Substitutions in a nanobody directed at a ferritin-like diiron protein

The target is a ferritin-like diiron domain-containing protein from unclassified Caudoviricetes, possibly a single domain of it.

Target sequence: MTIIREYVDRIAEEIQDAKHYAEQYVEYKARGNINWANRYKEMAGDELKHATYLHDMASQQIEELGKVFQPTEEMREKWERSHKEYVEKAAWVRVMMGM

Starting nanobody, numbered sequentially like the target rather than by an antibody scheme: QVQLQESGGGLVQAGGSLRLSCAAAGRTFGIYEMGWFRQAPGKEREFVGTMFLSAGSTYYADSVKGRFIISRDNAKNTVYLQMNSLKPEDTAVYYCAAYQIDGSSMDYSDYWGQGTQVTVSS

Here is the predicted structure of the unmutated complex.
């Protein structure tokens, strides 16, 4: 229960950072500042990796908990919202980094 | 470097089904996720669905949920997109993507295929 909340908070932070850095990549690339753009692209990739590992770890733990313990509706909704946010932001980050 | 090859596109009637394949070759170590995107004429590329290879879990865009199913070949770096109950709005070029992260800090790369055309007639 508390561990799921910790994962949700950490994933949200990391994926938002990845999104912010990817946006900076696109902005600096558009301005022609390729050196700064490339640095932001690397930073976005690092944060995406962190968010992805945390998301994968959380997904596995929630699956295992579901085998022996039925989560509350509130916990299920919180995770579903977190999962949707991660997948959507990660997809957007990946599109931006390919720009 | 990873090379992706999509196949299985074509023309199909509304209500029909089609199965796309995406095979990954080359340096496939460290691929943790393979997914599908699509791009209709005059529109931006949009997310369709993805599979996390370690856990086998999947996630789908709302527009295709319940109609599209992603699966994998157990022995290979190949994923499939089973598209059922197809609608004309599903007409697009479908792209496979693979996401590689390994223990090295050298390659944080997304790989994309060339795309395969799916056309759904009324």
């Amino acid at each position: 229960m508390t561990i799921i909340r910790e994962y949700v908070d950490r994933i949200a932070e990391e994926i938002q950072d990845a999104k912010h850095y990817a946006e900076q990549y696109v902005e600096y690339k558009a301005r022609g500042n390729i050196n700064w753009a490339n640095r932001y692209k690397e930073m976005a990739g690092d944060e995406l990796k962190h968010a992805t590992y945390l998301h994968d770890m959380a997904s596995q733990q929630i699956e295992e908990l579901g085998k022996v313990f039925q989560p509350t509706e509130e916990m299920r909704e919180k995770w579903e919202r977190s999962h949707k946010e991660y997948v959507e932001k990660a997809a957007w980050v990946r599109v931006m980094m390919g720009m | 470097q990873v090379q992706l090859q999509e196949s299985g596109g074509g023309l199909v009637q509304a209500g029909g089904s089609l199965r796309l394949s995406c095979a990954a070759a080359g340096r496939t170590f460290g691929i943790y996720e393979m997914g599908w995107f699509r791009q209709a004429p005059g529109k931006e590329r949009e997310f369709v669905g993805t599979m996390f290879l370690s856990a086998g879990s999947t996630y789908y865009a709302d527009s295709v949920k319940g109609r599209f199913i992603i699966s994998r070949d157990n022995a290979k770096n190949t994923v499939y997109l089973q598209m059922n109950s197809l609608k004309p709005e599903d007409t697009a070029v479908y792209y496979c993507a693979a996401y590689q992260i390994d223990g090295s800090s050298m390659d944080y790369s997304d790989y994309w295929g060339q795309g395969t055309q799916v056309t759904v007639s009324s």

All structures and changes in binding described here are computational predictions, not measurements.

The first variant changes the nanobody from Y to L at position 32 in CDR1 and Y to N at position 99 in CDR3, and the modelled interface improves greatly. Y32 rests on target T52, whereas L32 only grazes T52 and D56; N99 keeps the tyrosine's contact with target R94. Nanobody Y108 now reaches T52, and W112 meets R94 and V95. Removing bulky rings may let these other residues settle closer, although neither substitution is tested alone. This variant becomes the parent, the design on which further substitutions are made.

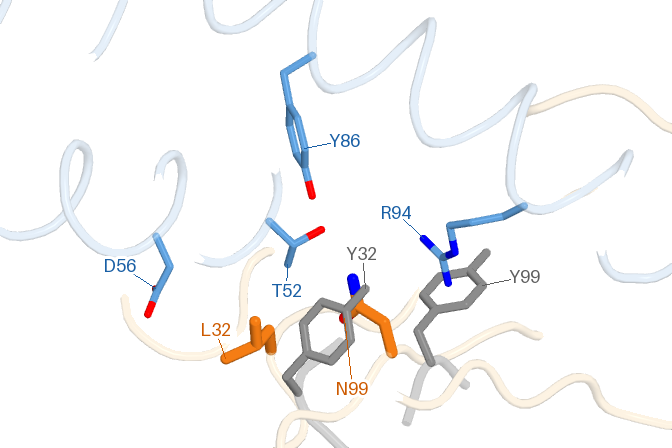
Y to L at position 32 and Y to N at position 99 near target T52, D56 and R94, with old side chains gray, new ones orange and target residues blue. Each close-up shows one of several predicted models, with close polar atoms joined by dashes; the text follows the consensus of the predictions, so the two can differ.

T to R at position 50 in CDR2, with Y to K at position 108 in CDR3, is predicted to destabilize the complex severely. In the parent, T50 brushes target V87 and Y108 lies against target L48, K49 and T52. The variant has no reliable placement. Lysine may be repelled by K49, and arginine may fit poorly beside V87. The parent is kept.

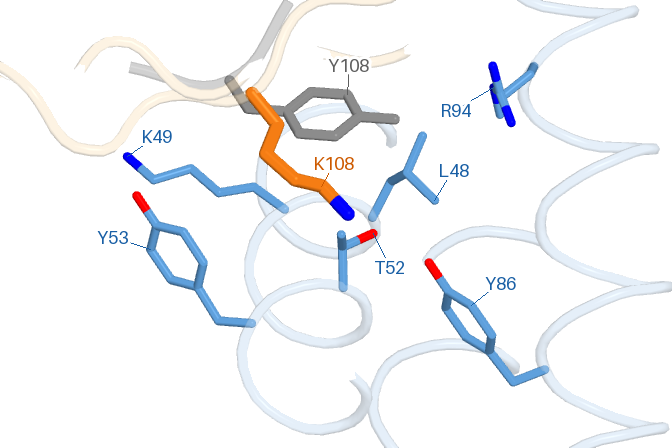
Y to K at position 108, overlaid on the parent's pose, near target L48, K49 and T52.

With F to A at position 52 in CDR2 and D to Y at position 107 in CDR3, predicted binding falls sharply. F52 sits against target H55, H83 and V87, while D107 hardly reaches target Y53. No dependable pose emerges, plausibly because alanine cannot fill the ring's space, though the added tyrosine could also interfere. Both are discarded.

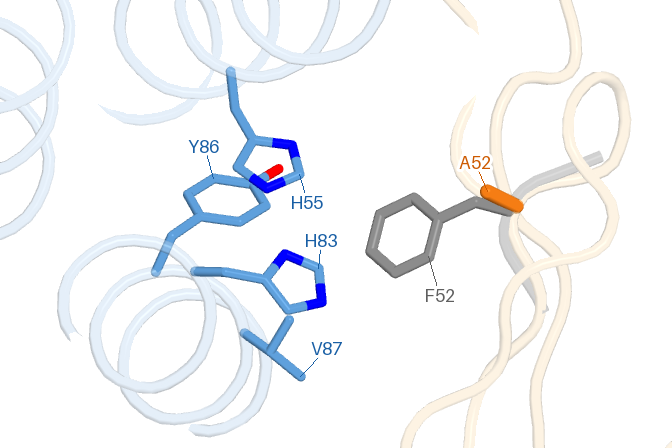
F to A at position 52, overlaid on the parent's pose, near target H55, H83 and V87.

Combining F to V at position 52 with Y to L at position 108 makes the modelled interface deteriorate greatly. The two rings cover separate target patches, around H55 and K49 respectively, and without them the binding geometry is uncertain. Both replacements are hydrophobic, which suggests that size or flatness matters at one or both sites. The parent stands.

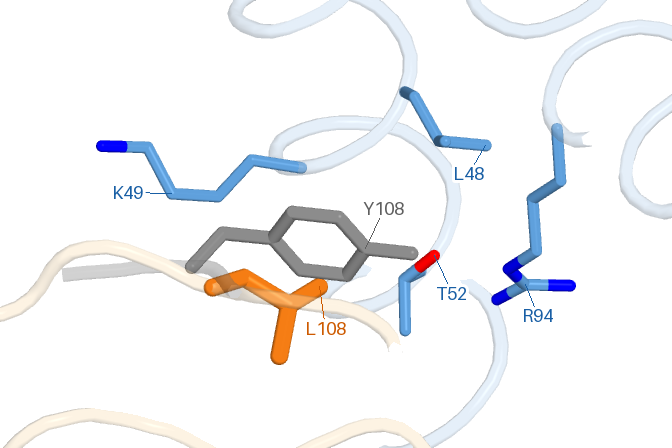
Y to L at position 108, near target L48, K49 and T52.

N to Y at position 99 and I to Y at position 101, both in CDR3, are predicted to diminish binding strongly. The parent's N99 contacts target R94 and its I101 contacts target Y53, but the variant cannot be positioned with confidence. The larger rings may crowd the loop, and neither is retained.

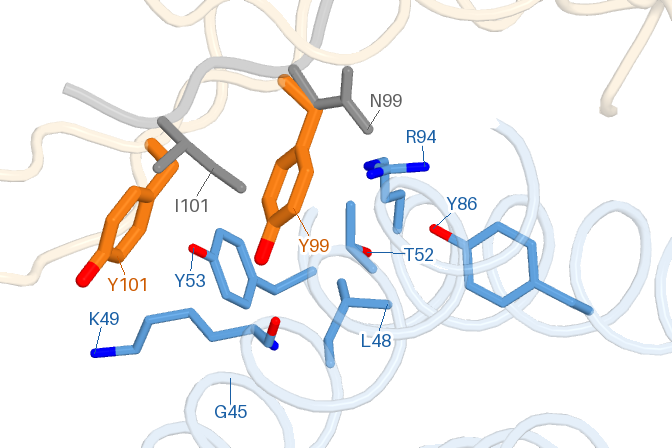
N to Y at position 99 and I to Y at position 101, near target T52, Y53 and R94.

A variant with D to P at position 107 and Y to E at position 108 is predicted to be a far less stable partner, and is dropped. Its pose is unresolved. Proline restricts the backbone next to target Y53, while glutamate gives up the aromatic surface over target L48, K49 and T52. Any attraction to K49 appears insufficient to compensate.

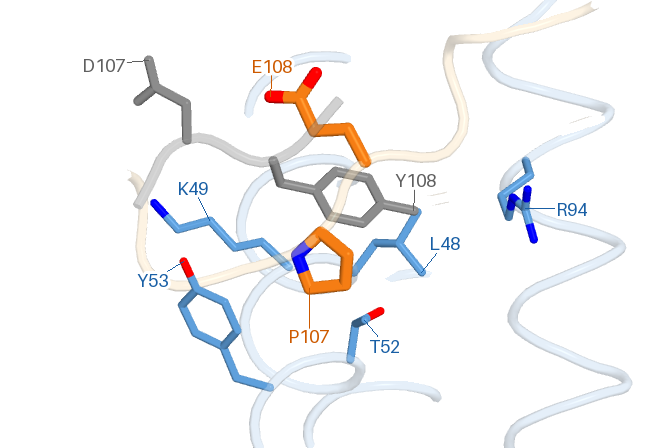
D to P at position 107 and Y to E at position 108, overlaid on the parent's pose, near target L48, K49 and Y53.

The modelled interface deteriorates markedly with D to N at position 107 and Y to H at position 108. N107 skims target Y53 as the aspartate does, and H108 keeps the tyrosine's target partners L48, K49 and T52. Nanobody W112 loses target V95, but these contacts hardly explain so large a decline. The parent is unchanged.

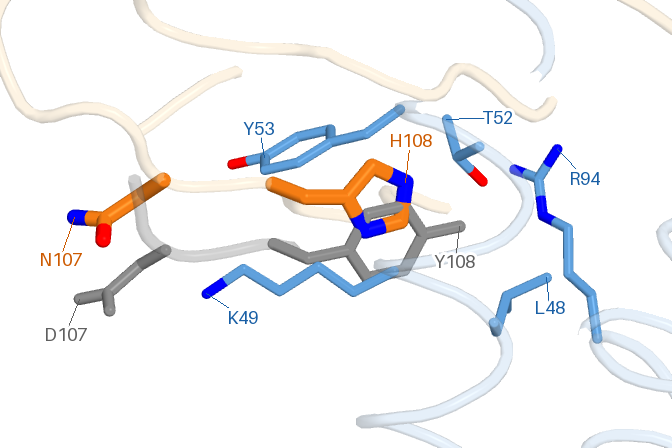
D to N at position 107 and Y to H at position 108, near target K49, T52 and Y53.

A to L at position 55 in CDR2, together with M to D at position 106 in CDR3, is predicted to boost binding. A55 has no lasting target contact, whereas the longer leucine reaches target S59 and E63. M106 leans on target Y53 and makes backbone hydrogen bonds to it and to target K49. D106 keeps the backbone bond to K49, pairs with its positive charge and hydrogen-bonds to Y53. Nanobody Y59 also gains target H83. Either substitution could account for the gain, and both enter the new parent.

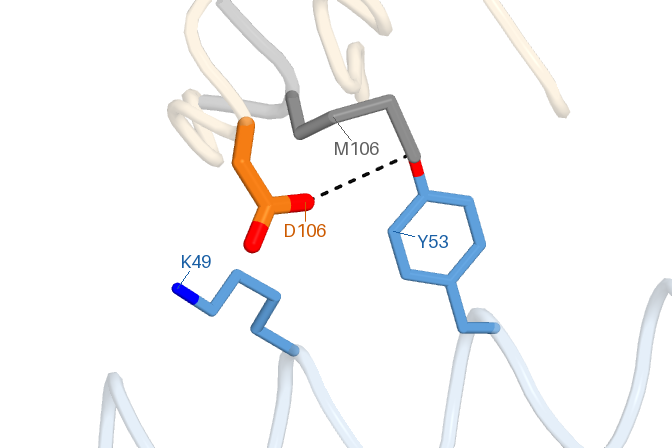
M to D at position 106, near target K49 and Y53.

S to N at position 54 and Y to V at position 59, both in CDR2, with D to Y at position 106, are predicted to stabilize the complex. N54 gives up the serine's faint contact with target D56 and Q60. V59 stays on target H83 and V87 but loses the tyrosine's contact with K84 and its hydrogen bond to E88. Y106 keeps the backbone bond to target K49 and exchanges the salt bridge and the Y53 hydrogen bond for packing against both residues.

Elsewhere, nanobody L32 settles on target D56 and nanobody E44 on target M99, while nanobody K65 approaches the like-charged target K84. The salt bridge from nanobody E33 to target R94 disappears, as do the contacts of L55 with target S59 and W112 with target V95. Better packing may outweigh these losses, but no single substitution can be credited. All three pass into the new parent.

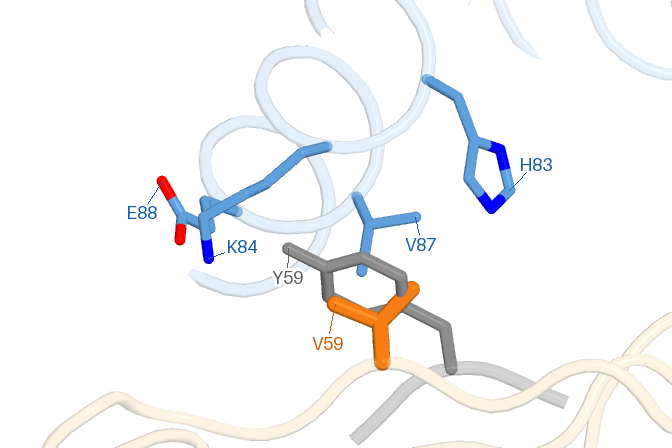
Y to V at position 59, near target H83, K84, V87 and E88.

I to Y at position 101 with D to E at position 107 is predicted to diminish binding greatly. In this parent both positions engage target Y53, I101 by packing and D107 through a backbone hydrogen bond. The model finds no convincing arrangement for the variant, perhaps because larger side chains distort the loop around Y53. It is set aside.

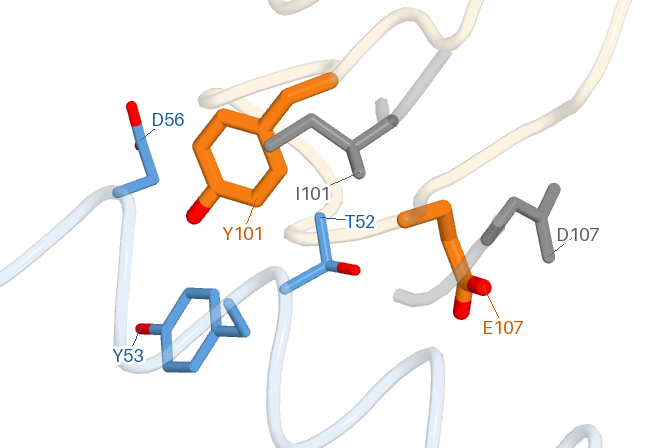
I to Y at position 101 and D to E at position 107, near target T52, Y53 and D56.

For D to E at position 102 and Y to R at position 111, both in CDR3, the modelled interface deteriorates sharply. D102 has a backbone hydrogen bond to target Y53 and Y111 lightly touches target R94; neither replacement holds a contact. The backbone bonds from Y106 to target K49 and D107 to Y53 also vanish, as does the E44 contact with target M99. This suggests a displaced loop, and the parent remains.

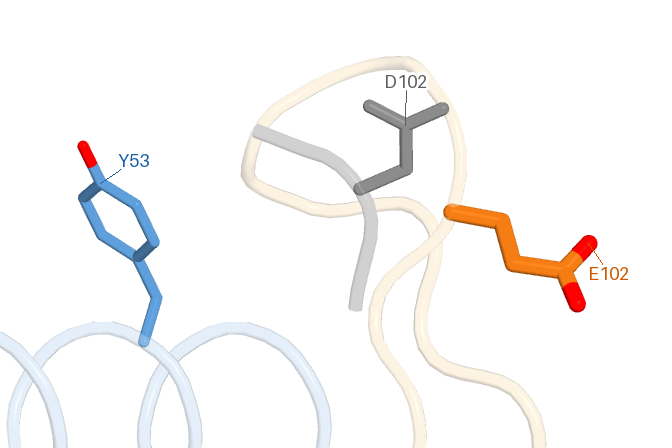
D to E at position 102, near target Y53.

A to R at position 98, D to N at position 102 and Y to V at position 108, all in CDR3, are predicted to destabilize the complex heavily and are not adopted. R98 loses the alanine's marginal contact with target R94, N102 loses the backbone bond to target Y53, and the shorter V108 keeps target K49 and T52 but misses L48. Nanobody W112 gains packing and a hydrogen bond at target M99. This apparently cannot offset the losses, which extend to the contacts of E44 with M99, R45 with target V95 and the Y106 backbone bond to K49.

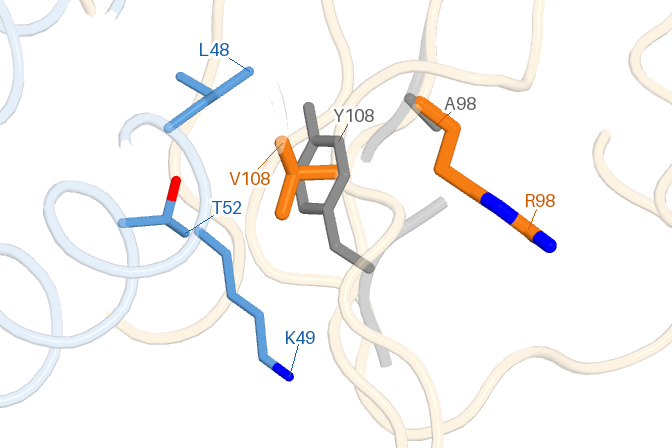
A to R at position 98 and Y to V at position 108, with the parent overlaid on the new pose, near target L48, K49 and T52.

Predicted binding drops steeply with D to S at position 107 and D to L at position 110 in CDR3. The parent's D107 has its backbone bond to target Y53, and D110 packs and forms a salt bridge with target R94. Leucine cannot supply that charge, which may be why no trustworthy pose results, though serine may also alter the loop. Both aspartates stay.

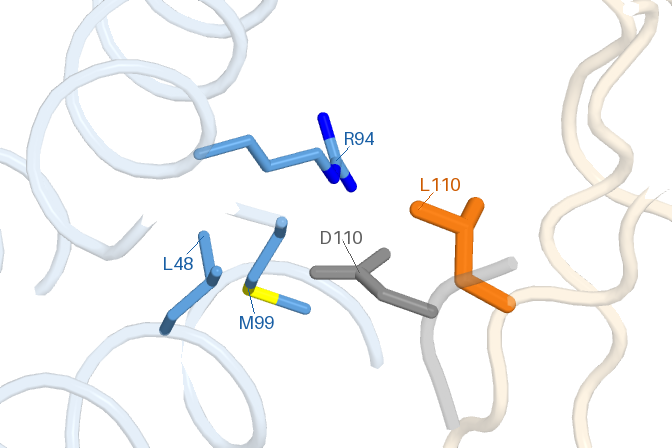
D to L at position 110, near target L48, R94 and M99.

E to W at position 33 in CDR1, paired with D to Y at position 107, is predicted to destabilize the complex greatly. E33 now only brushes target R94, while D107 bonds to target Y53. The variant's placement is unclear; replacing acids with large rings may add crowding and weaken attraction to target K49 and R94. The parent is retained.

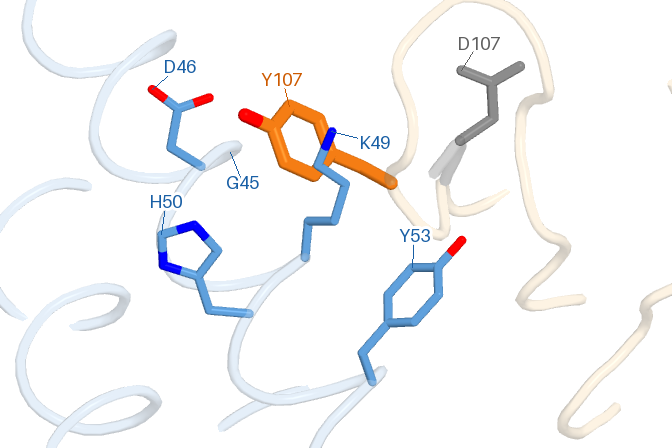
D to Y at position 107, overlaid on the parent's pose, near target K49, H50 and Y53.

With N to Y at position 99, Y to N at position 106 and Y to E at position 111, the modelled interface deteriorates substantially. Y99 packs against target L48, T52 and R94, where N99 merely grazes the latter two, and nanobody F52 gains target Y86. However, N106 keeps only faint contact with target K49 and Y53, and E111 leaves R94. The backbone bonds at positions 102, 106 and 107 are lost, along with the R45 contact with target V95. Extra packing seems a poor exchange for these, and the variant is discarded.

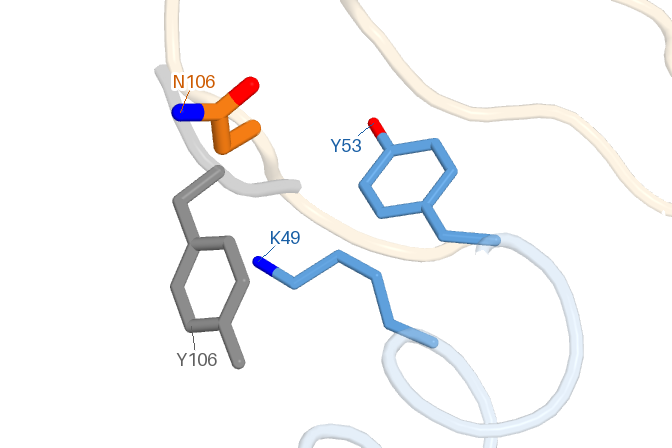
Y to N at position 106, with the parent overlaid on the new pose, near target K49 and Y53.

N to F at position 99 with D to E at position 102 is predicted to diminish binding considerably. F99 packs on target R94 more fully than asparagine does, and nanobody Y108 gains a hydrogen bond to it, but D110 loses both its packing and its salt bridge there. Positions 102 and 107 also lose their backbone bonds to target Y53. The ring may displace D110, or the glutamate may reshape the loop. Neither is carried forward.

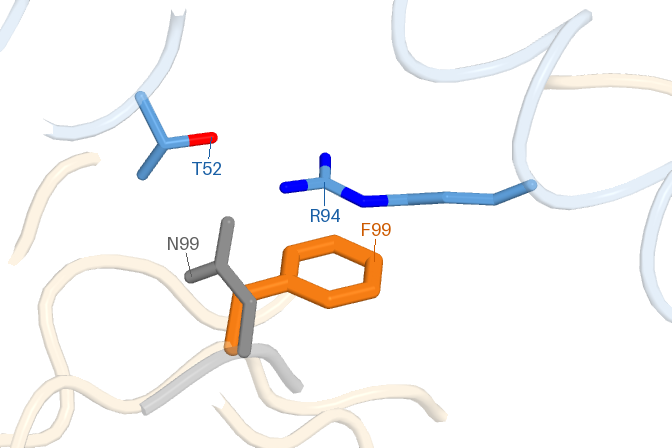
N to F at position 99, near target T52 and R94.

The combination of N to R at position 99 and D to S at position 102 is predicted to destabilize the complex severely, so the parent is kept. No credible pose is obtained. Arginine would bring bulk and positive charge to a site bordering target T52 and R94, and serine may fail to support the D102 backbone bond to target Y53.

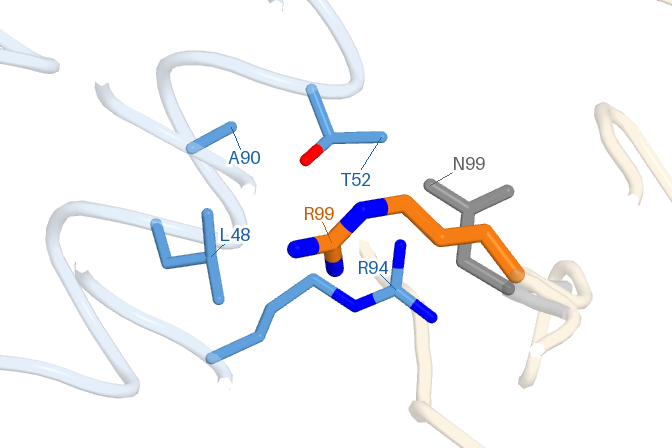
N to R at position 99, overlaid on the parent's pose, near target T52 and R94.

A to E at position 97 and D to R at position 110, both in CDR3, make the modelled interface deteriorate greatly, and the nanobody adopts a different pose. A97 skims target R94, whereas E97 skims target V95. R110 hydrogen-bonds to the backbone of R94 but replaces the salt bridge with like charges in close proximity, a likely source of repulsion. The variant is not adopted.

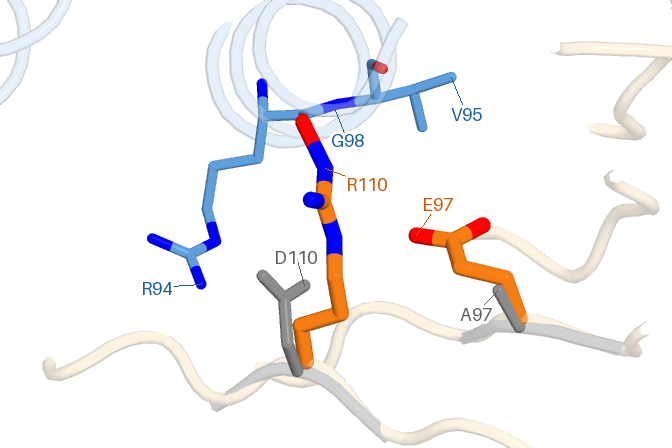
A to E at position 97 and D to R at position 110, with the parent overlaid on the new pose, near target R94 and V95.

The best design overall is the ninth variant, which carries L32, N54, L55, V59, N99 and Y106. Its interface is modelled with confidence, and it is predicted to bind far better than the starting nanobody.

Final sequence: QVQLQESGGGLVQAGGSLRLSCAAAGRTFGILEMGWFRQAPGKEREFVGTMFLNLGSTVYADSVKGRFIISRDNAKNTVYLQMNSLKPEDTAVYYCAANQIDGSSYDYSDYWGQGTQVTVSS

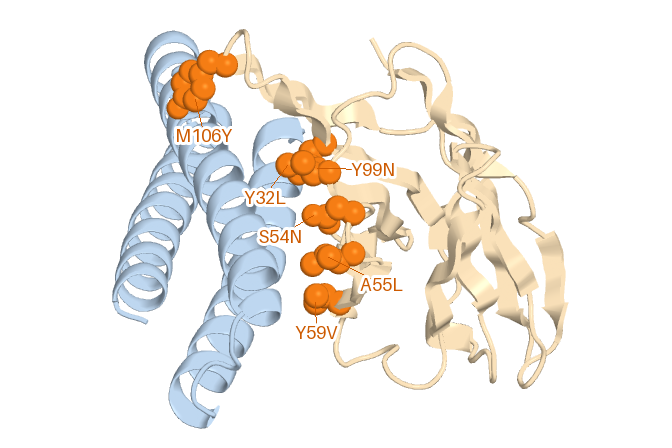
The final complex, with the target pale blue, the nanobody pale orange and side chains that differ from the start as orange spheres.

The predictions favor a binder that covers the target's helices with well-fitted nonpolar side chains, though substitutions made in groups leave individual roles inferred. Around target L48, K49, T52 and Y53, they favor I101 and tyrosines at nanobody positions 106 and 108, with aspartate also accommodated at 106. D102 and D107 accompany backbone bonds to Y53, and every variant replacing either fares much worse, even with a conservative substitution. Target R94 is best matched by an acid at position 110, with W112 alongside and a compact asparagine at 99.

Target H55, H83 and V87 favor an aromatic ring at nanobody position 52, supported by V59, while L32 and L55 reach target D56 and E63. The framework also contributes: F37, F47 and R45 cover target V87, A91 and V95, E44 meets target W92 and M99, and D62 pairs with target K84. The predictions argue against shrinking F52 or Y108, adding bulk at positions 99 and 101, placing positive charge near target K49 or R94, and gaining side-chain contacts at the expense of the CDR3 backbone hydrogen bonds.